# An antibody against HypA, swap by swap

Our target was HypA from Campylobacter, a maturation factor that helps deliver nickel to hydrogenase. The site combined its N-terminal helix, strands near its C-terminus and neighbouring loops, a surface of hydrophobic side chains interspersed with charged ones.

The target sequence: MHELSIVQNLVSLCEKNAAKENAKEISKIEIKVGRLSGVEPHYLQSAFDVYKAGTICENAELVINLQGIVIECLECGFGGELNENDFTCPKCKSQNLKVTDGEDMYLMRLEMK

The starting antibody Fv: VH: QVQLVQSGAEVKKPGASVKVSCKASGYFFNFNYIHWVRQAPGQGLEWMGRIDPADGDTKYAPRLQDRVTMTRDTSTSTVYMELSSLRSEDTAVYYCARSSIKYPLSYGVWGQGTTVTVSS VL: DVVMTQSPLSLPVTLGQPASISCKSSQSLLHSDGNNYLNWFQQRPGQSPRRLIYIASILASGVPDRFSGSGSGTDFTLKISRVEAEDVGVYYCMQSLQDPHTFGQGTRLEIK

This is the structural model for those sequences.
Amino acid sequence: MHELSIVQNLVSLCEKNAAKENAKEISKIEIKVGRLSGVEPHYLQSAFDVYKAGTICENAELVINLQGIVIECLECGFGGELNENDFTCPKCKSQNLKVTDGEDMYLMRLEMK
Amino acid sequence: QVQLVQSGAEVKKPGASVKVSCKASGYFFNFNYIHWVRQAPGQGLEWMGRIDPADGDTKYAPRLQDRVTMTRDTSTSTVYMELSSLRSEDTAVYYCARSSIKYPLSYGVWGQGTTVTVSS
Amino acid sequence: DVVMTQSPLSLPVTLGQPASISCKSSQSLLHSDGNNYLNWFQQRPGQSPRRLIYIASILASGVPDRFSGSGSGTDFTLKISRVEAEDVGVYYCMQSLQDPHTFGQGTRLEIK
């Protein structure tokens, strides 16, 4: 499962960061997940909850902040979040858009003890 | 910031192999495909294949599939492209680039390129 | 494989004038999600390619708004409203609907 492989990579990153800081465990992992990243938040959460056992993330809370697709319409100036994966301006229906957020996934914050 | 950093230039003889690395940083390595694209001197772009770093799944261009191998090392966030039985026409700049696997985000980030020269 | 055909292959343009590049695919690039999986790249001399447009018409981050993409199905166009000296380079369309991803032959834009 793709989400399990993502969780394995995330825990590995947590291990590297904890080793750098001489931390004993991870208490919180905060990530931002753009809708265009292809990551399914509920599957990611489920995979993390299973995989974390026996790792330095065993007692960690995973916080997933889903970021919708935010656009700027280059025809009419509308700025805002798209409701769907329909890449047309909600106001003028132009396809001449710029995406300003919602493309990628980021590790935002780690809390360690 | 999101980056793909490639290994340095290589000079090889015909019949040898070359292994080029592409190290990812600034994003979750397993979330995206990594593609390899090459460009011979004065020529256009040729897709060589791609790897899903999450599970190691690969797809190769049919013209190269008997000579190309792509692998990854998740512990170092690095993908590798190895091209064997090198010929002079394999002289090119080799690029890695990333794409999404579920949505139409393609090649937003490119490596700096690795020049491979095949000469006798 | 989906064949991508660009025209023109050489495009001399006067500074400040518009430019237009055509890209045609041998198959429709329209995905069942309603989006066209067509991308445009710029390669300046001596540099890596840079994404300009994705999903046929979405301007990539950091790309000037004088660039625009349009089209649907099999016919796509990249436009530059006013060509600047920094726009010199080769432009490629690429389809990302199917593996293998395939590129057009490239269009060399030059200032005349």

Binder residues carry a VH or VL label, and numbering is sequential along each chain. All structures and binding outcomes here were computed, and none was measured. Each variant was built on the best design so far, the reference, and compared with it.

## VH CDR-H1 and the acidic loop

We began with VH Phe31 to Leu, which was predicted to bind far better. The phenylalanine had rested against target Ile6 and Met105, whereas leucine only brushed those residues, along with His2, Ser37, Val39 and Asp104. A smaller, more flexible hydrophobic side chain may have fitted this junction of helix, loop and strand more easily. This became the reference.

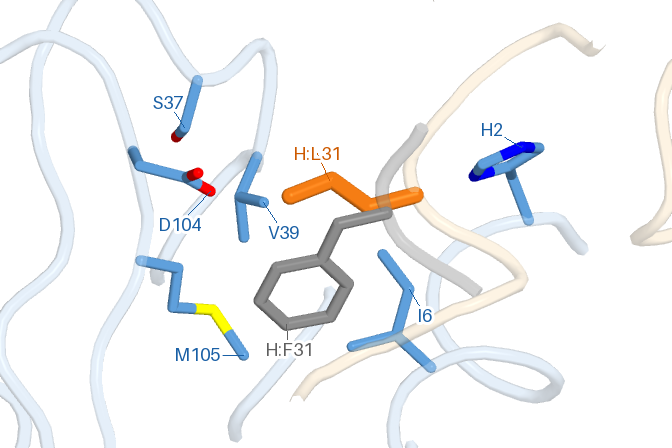
VH Phe31 to Leu, with the old side chain gray, the new one orange, and target residues including Ile6, Val39 and Met105 blue. The close-ups each come from a single predicted structure, whose polar contacts are dashed; the text follows the consensus of the predictions, so the two can differ.

Next came VH Asn32 to Tyr, VH Ser106 to Gly and VL Ser96 to Asp, and predicted binding improved. The tyrosine hydrogen-bonded to target Asp104, where asparagine had made no lasting contact. The other two positions had no steady contact before or after. The new bond was a plausible contributor, but contacts also shifted elsewhere and no swap was isolated. All three were carried forward.

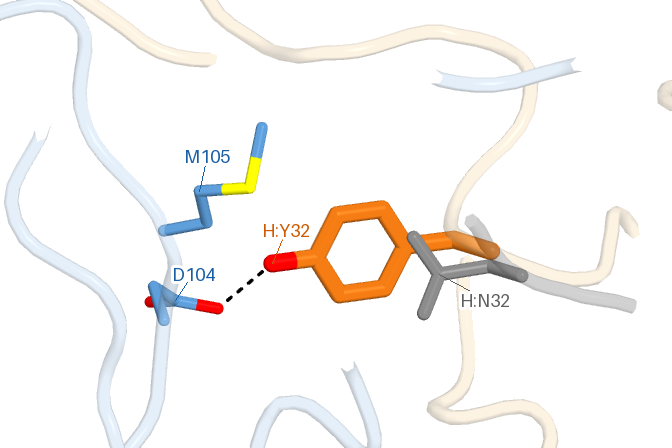
VH Asn32 to Tyr beside target Asp104 and Met105.

Reverting VH Leu31 to Phe greatly reduced predicted binding. Leucine had leaned on target Val39, and the ring reached Ile6, Ser37 and Met105 as well. So touching more of the target did not imply a better fit, and leucine stayed.

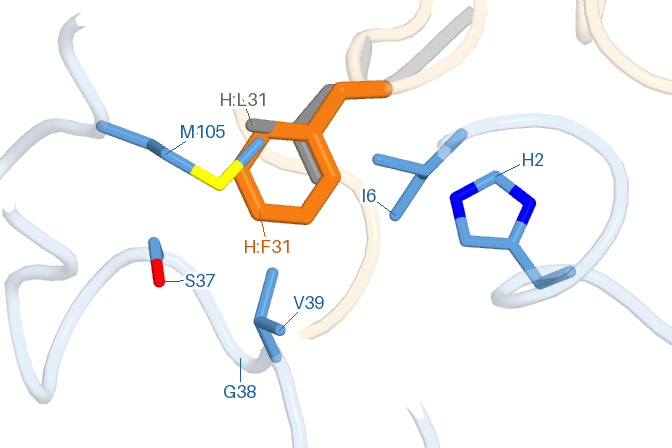
VH Leu31 to Phe among target Ile6, Ser37, Val39 and Met105.

A variant combining VH Tyr32 to Ala, VL Asn35 to Ile and VL Tyr54 to Lys was predicted to bind far worse. VL Lys54 replaced a hydrogen bond to target Glu103 with a salt bridge, and VL Ile35 settled against target Phe87. However, alanine gave up the bond to target Asp104, and VH Phe29 and Asn30 lost their backbone hydrogen bonds to target Asn9. Those losses may have outweighed the gains, and the reference stood.

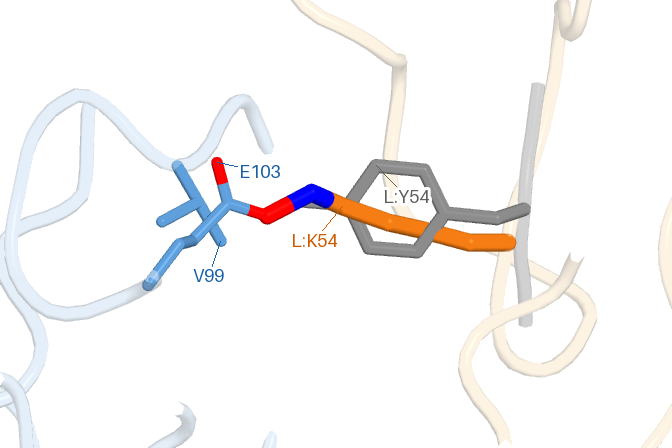
VL Tyr54 to Lys near target Val99 and Glu103.

VH Gly108 to Ser, in CDR-H3, was predicted to be helpful. Glycine had made no lasting contact, and serine merely grazed target Glu103. Around that glutamate, though, VL Arg51 gained a salt bridge and VH Leu105 gained a contact, while VL Tyr54 lost its hydrogen bond. The benefit may therefore have been indirect. The serine joined the reference.

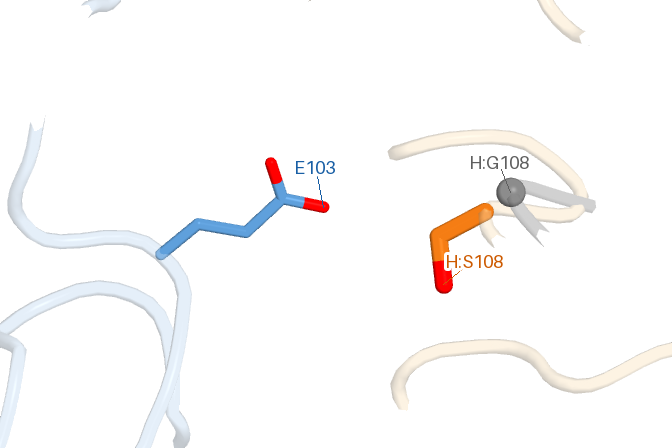
VH Gly108 to Ser beside target Glu103.

## The N-terminal helix and the strand edge

Predicted binding fell with VH Asn30 to Gln, VH Arg98 to His and VL Leu59 to Gln. The asparagine had hydrogen-bonded to target His2, Ser5 and Asn9, but the longer glutamine bonded only to Asn9. Histidine, shorter than arginine and usually neutral, lost the salt bridge to target Asp104. VL Gln59 kept the backbone pairing with target Leu97 and added a hydrogen bond to Lys98, apparently too little compensation. None of these swaps was kept.

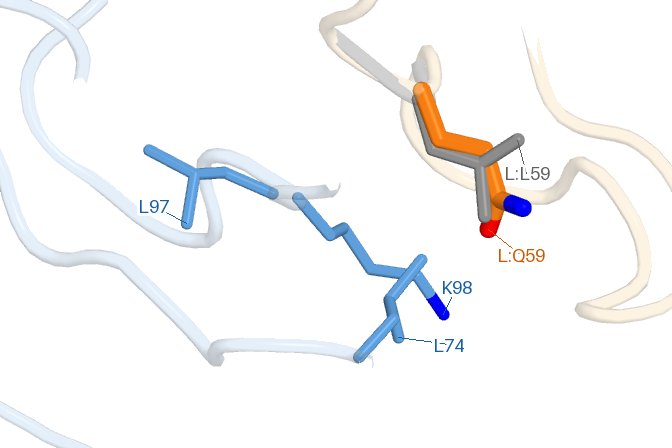
VL Leu59 to Gln with target Leu74, Leu97 and Lys98.

Together, VH Asn30 to Asp, VH Leu31 to Phe and VH Tyr103 to Leu were predicted to be very harmful. Aspartate held on to target Asn9 but released His2 and Ser5, and the new leucine scarcely reached target Leu36, where tyrosine had rested. VH Phe31 had already been costly alone, so the share of the other swaps was unclear. The reference remained.

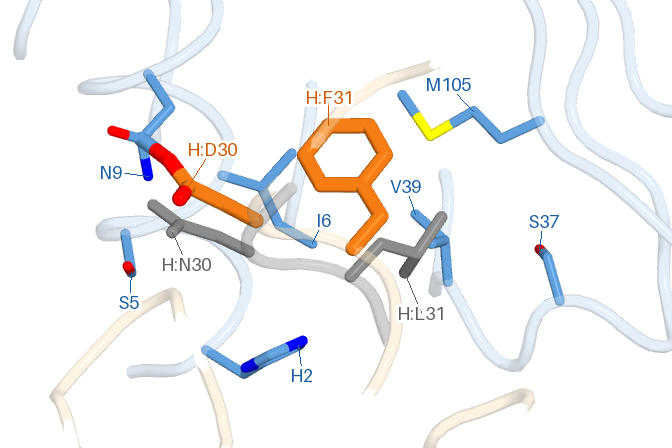
VH Leu31 to Phe and VH Asn30 to Asp near target Ser5, Ile6, Asn9 and Met105.

## VL CDR-L2 and VH CDR-H3

VL Ile58 to Val left predicted binding essentially unchanged. One carbon smaller, valine lost contact with target Leu97 but still lay against Phe87 and Val99, which seemed to be enough for this hydrophobic patch. With no clear gain, isoleucine stayed.

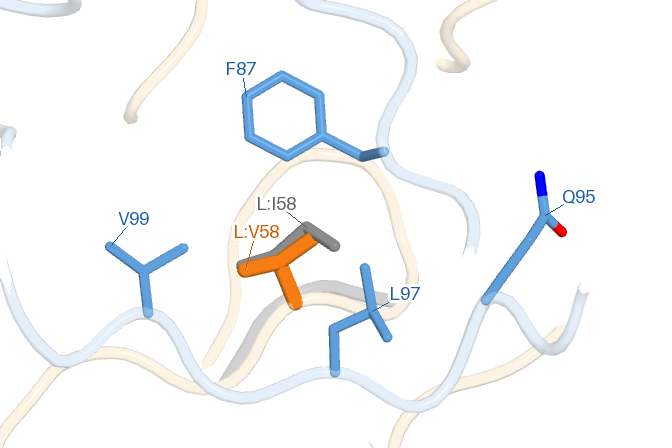
VL Ile58 to Val among target Phe87, Leu97 and Val99.

With VH Tyr103 to Asp, the antibody was predicted to bind far worse. The ring's contact with target Leu36 dwindled to a light touch, and VH Leu105 came away from target Glu103. A short, charged side chain was probably a poor cover for the target's leucine. The swap was dropped.

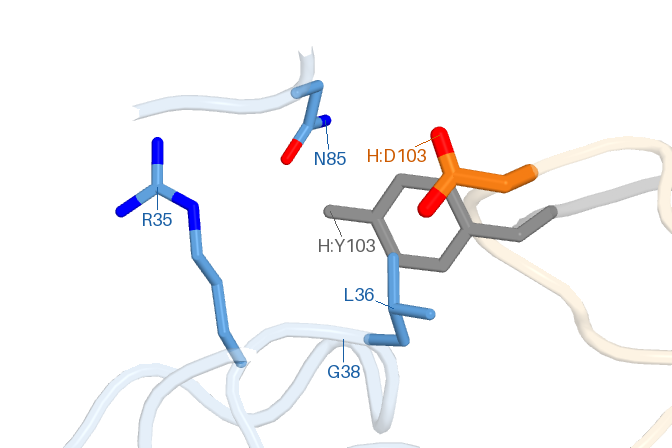
VH Tyr103 to Asp near target Arg35, Leu36, Gly38 and Asn85.

VL Ala60 to Gln was predicted to be harmless, though no improvement. Alanine had just skimmed target Lys98, and glutamine found no steady partner. Elsewhere, VH Leu105 lost its contacts and VL Arg51 its salt bridge to target Glu103, while VL Tyr54 regained its hydrogen bond there. Those contacts could evidently rearrange at little net cost. The reference kept its alanine.

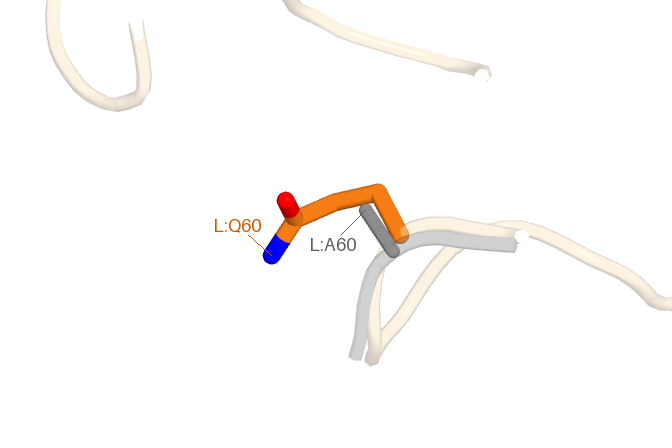
VL Ala60 to Gln, with no target residue close enough to be drawn.

## VH loops at the helix and around target Gly38

Swapping VH Phe28 to Ile reduced predicted binding. The ring had spanned target Leu10 and Leu13 on the helix and Met105, Tyr106 and Leu107 on the strand. Isoleucine reached only target Asn9 and Met105, suggesting that this patch needed breadth as well as hydrophobicity. Phenylalanine was retained.

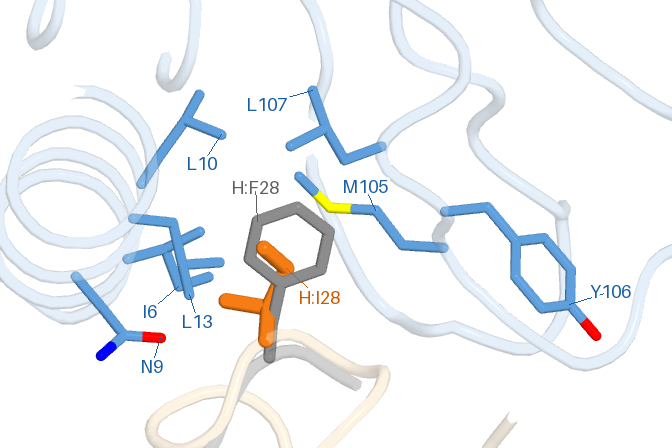
VH Phe28 to Ile with target Asn9, Leu10, Leu13, Met105, Tyr106 and Leu107.

The variant carrying VH Leu31 to Ser, VH Tyr103 to Ile and VL Ile58 to Thr was predicted to bind much worse. On the target, serine kept Ile6 but lost Ser37 and Val39, isoleucine hardly met Leu36, and threonine kept only Val99. Thinner hydrophobic contact across the site was a likely cause, although no single swap could be blamed. All were discarded.

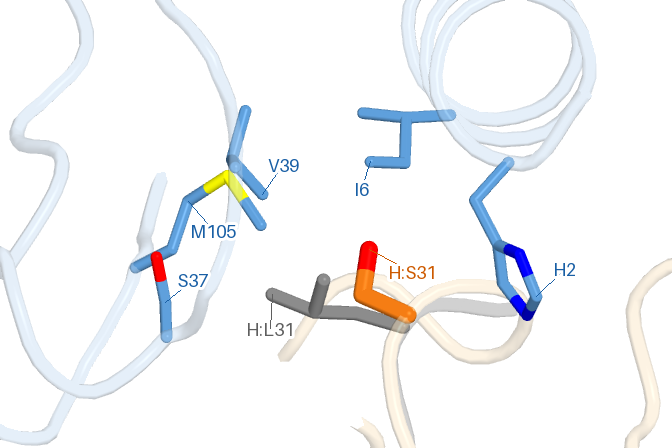
VH Leu31 to Ser among target Ile6, Ser37 and Val39.

VH Lys102 to Leu sharply reduced predicted binding. Both side chains lay against target Gly38, so their direct contacts did not explain the result. VH Leu105 lost its contacts, but that had happened before without harm. Perhaps the positive charge mattered near target Glu40. Lysine stayed.

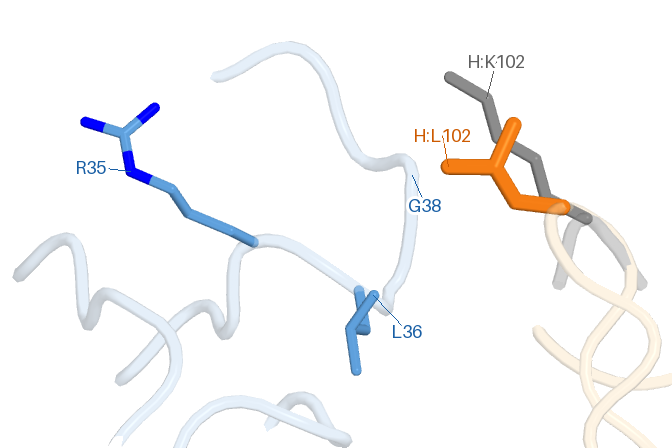
VH Lys102 to Leu beside target Arg35, Leu36 and Gly38.

## Around target Phe87 and His2

VH Tyr32 to Phe, VL Tyr54 to Trp and VL Ser57 to Phe gave a variant predicted to bind better. At VL position 54, in the framework, tyrosine had only grazed target Val99 and Glu103, whereas tryptophan nestled against Leu36, Phe87 and Val99. VL Phe57 gave up a hydrogen bond to the backbone of target Gln95, but stayed against that residue and added Phe87. VH Phe32 still touched target Asp104, without the hydrogen bond. VL Ser61 also gained a backbone pairing with target Val99. Greater burial of hydrophobic surface plausibly repaid the lost bonds, and the three swaps entered the reference as a group.

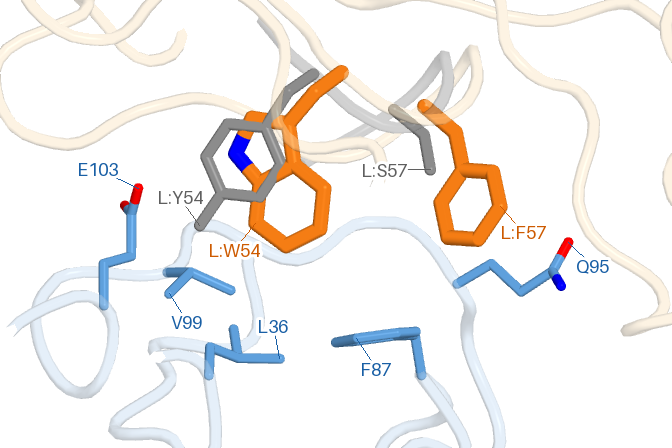
VL Ser57 to Phe and VL Tyr54 to Trp with target Leu36, Phe87, Gln95 and Val99.

For VH Ile101 to Ser, predicted binding was about the same. The contact with target His2 became faint, and VL Ser61 slipped off target Thr100, suggesting that neither contact contributed much. The reference was unchanged.

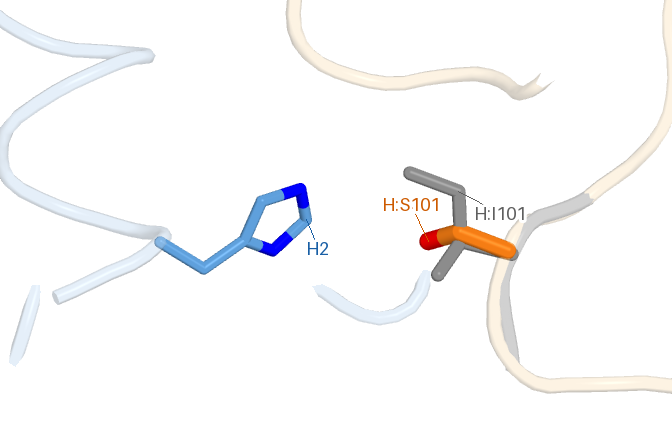
VH Ile101 to Ser beside target His2.

## The whole interface

The best design overall carried VH Leu31, Phe32, Gly106 and Ser108, together with VL Trp54, Phe57 and Asp96. It was predicted to bind far better than the start, and its interface was modelled with confidence.

Its sequence: VH: QVQLVQSGAEVKKPGASVKVSCKASGYFFNLFYIHWVRQAPGQGLEWMGRIDPADGDTKYAPRLQDRVTMTRDTSTSTVYMELSSLRSEDTAVYYCARSSIKYPLGYSVWGQGTTVTVSS VL: DVVMTQSPLSLPVTLGQPASISCKSSQSLLHSDGNNYLNWFQQRPGQSPRRLIWIAFILASGVPDRFSGSGSGTDFTLKISRVEAEDVGVYYCMQDLQDPHTFGQGTRLEIK

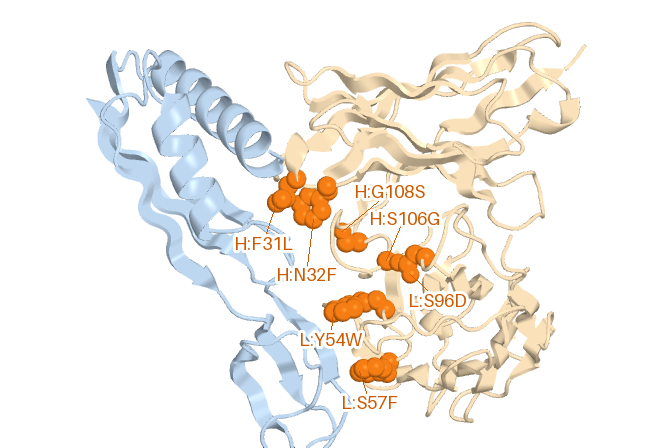
The final complex, with the target pale blue, the binder pale orange and side chains that differ from the start as orange spheres.

So what did HypA want from a binder? Between its helix and strand, the predictions favored a broad aromatic side chain at VH 28 and a medium-sized aliphatic one, leucine, at VH 31. Against the loop bearing target Leu36 and Gly38, they favored VH Lys102 and Tyr103. They also preferred serine to glycine at VH 108. Single swaps supported each of these choices.

Grouped swaps gave less certain support to aromatics at VL 54 and 57 around target Phe87, to VH Asn30 bonding along the helix, and to VH Arg98 and an aromatic at VH 32 beside target Asp104. In the final model, VL Leu59 and Ser61 also paired backbone to backbone with the target strand.

There was room for valine at VL 58, glutamine at VL 60 and serine at VH 101. The changes to avoid, according to the predictions, were placing phenylalanine at VH 31, removing the ring at VH 28 or VH 103, and trading the lysine at VH 102 for leucine.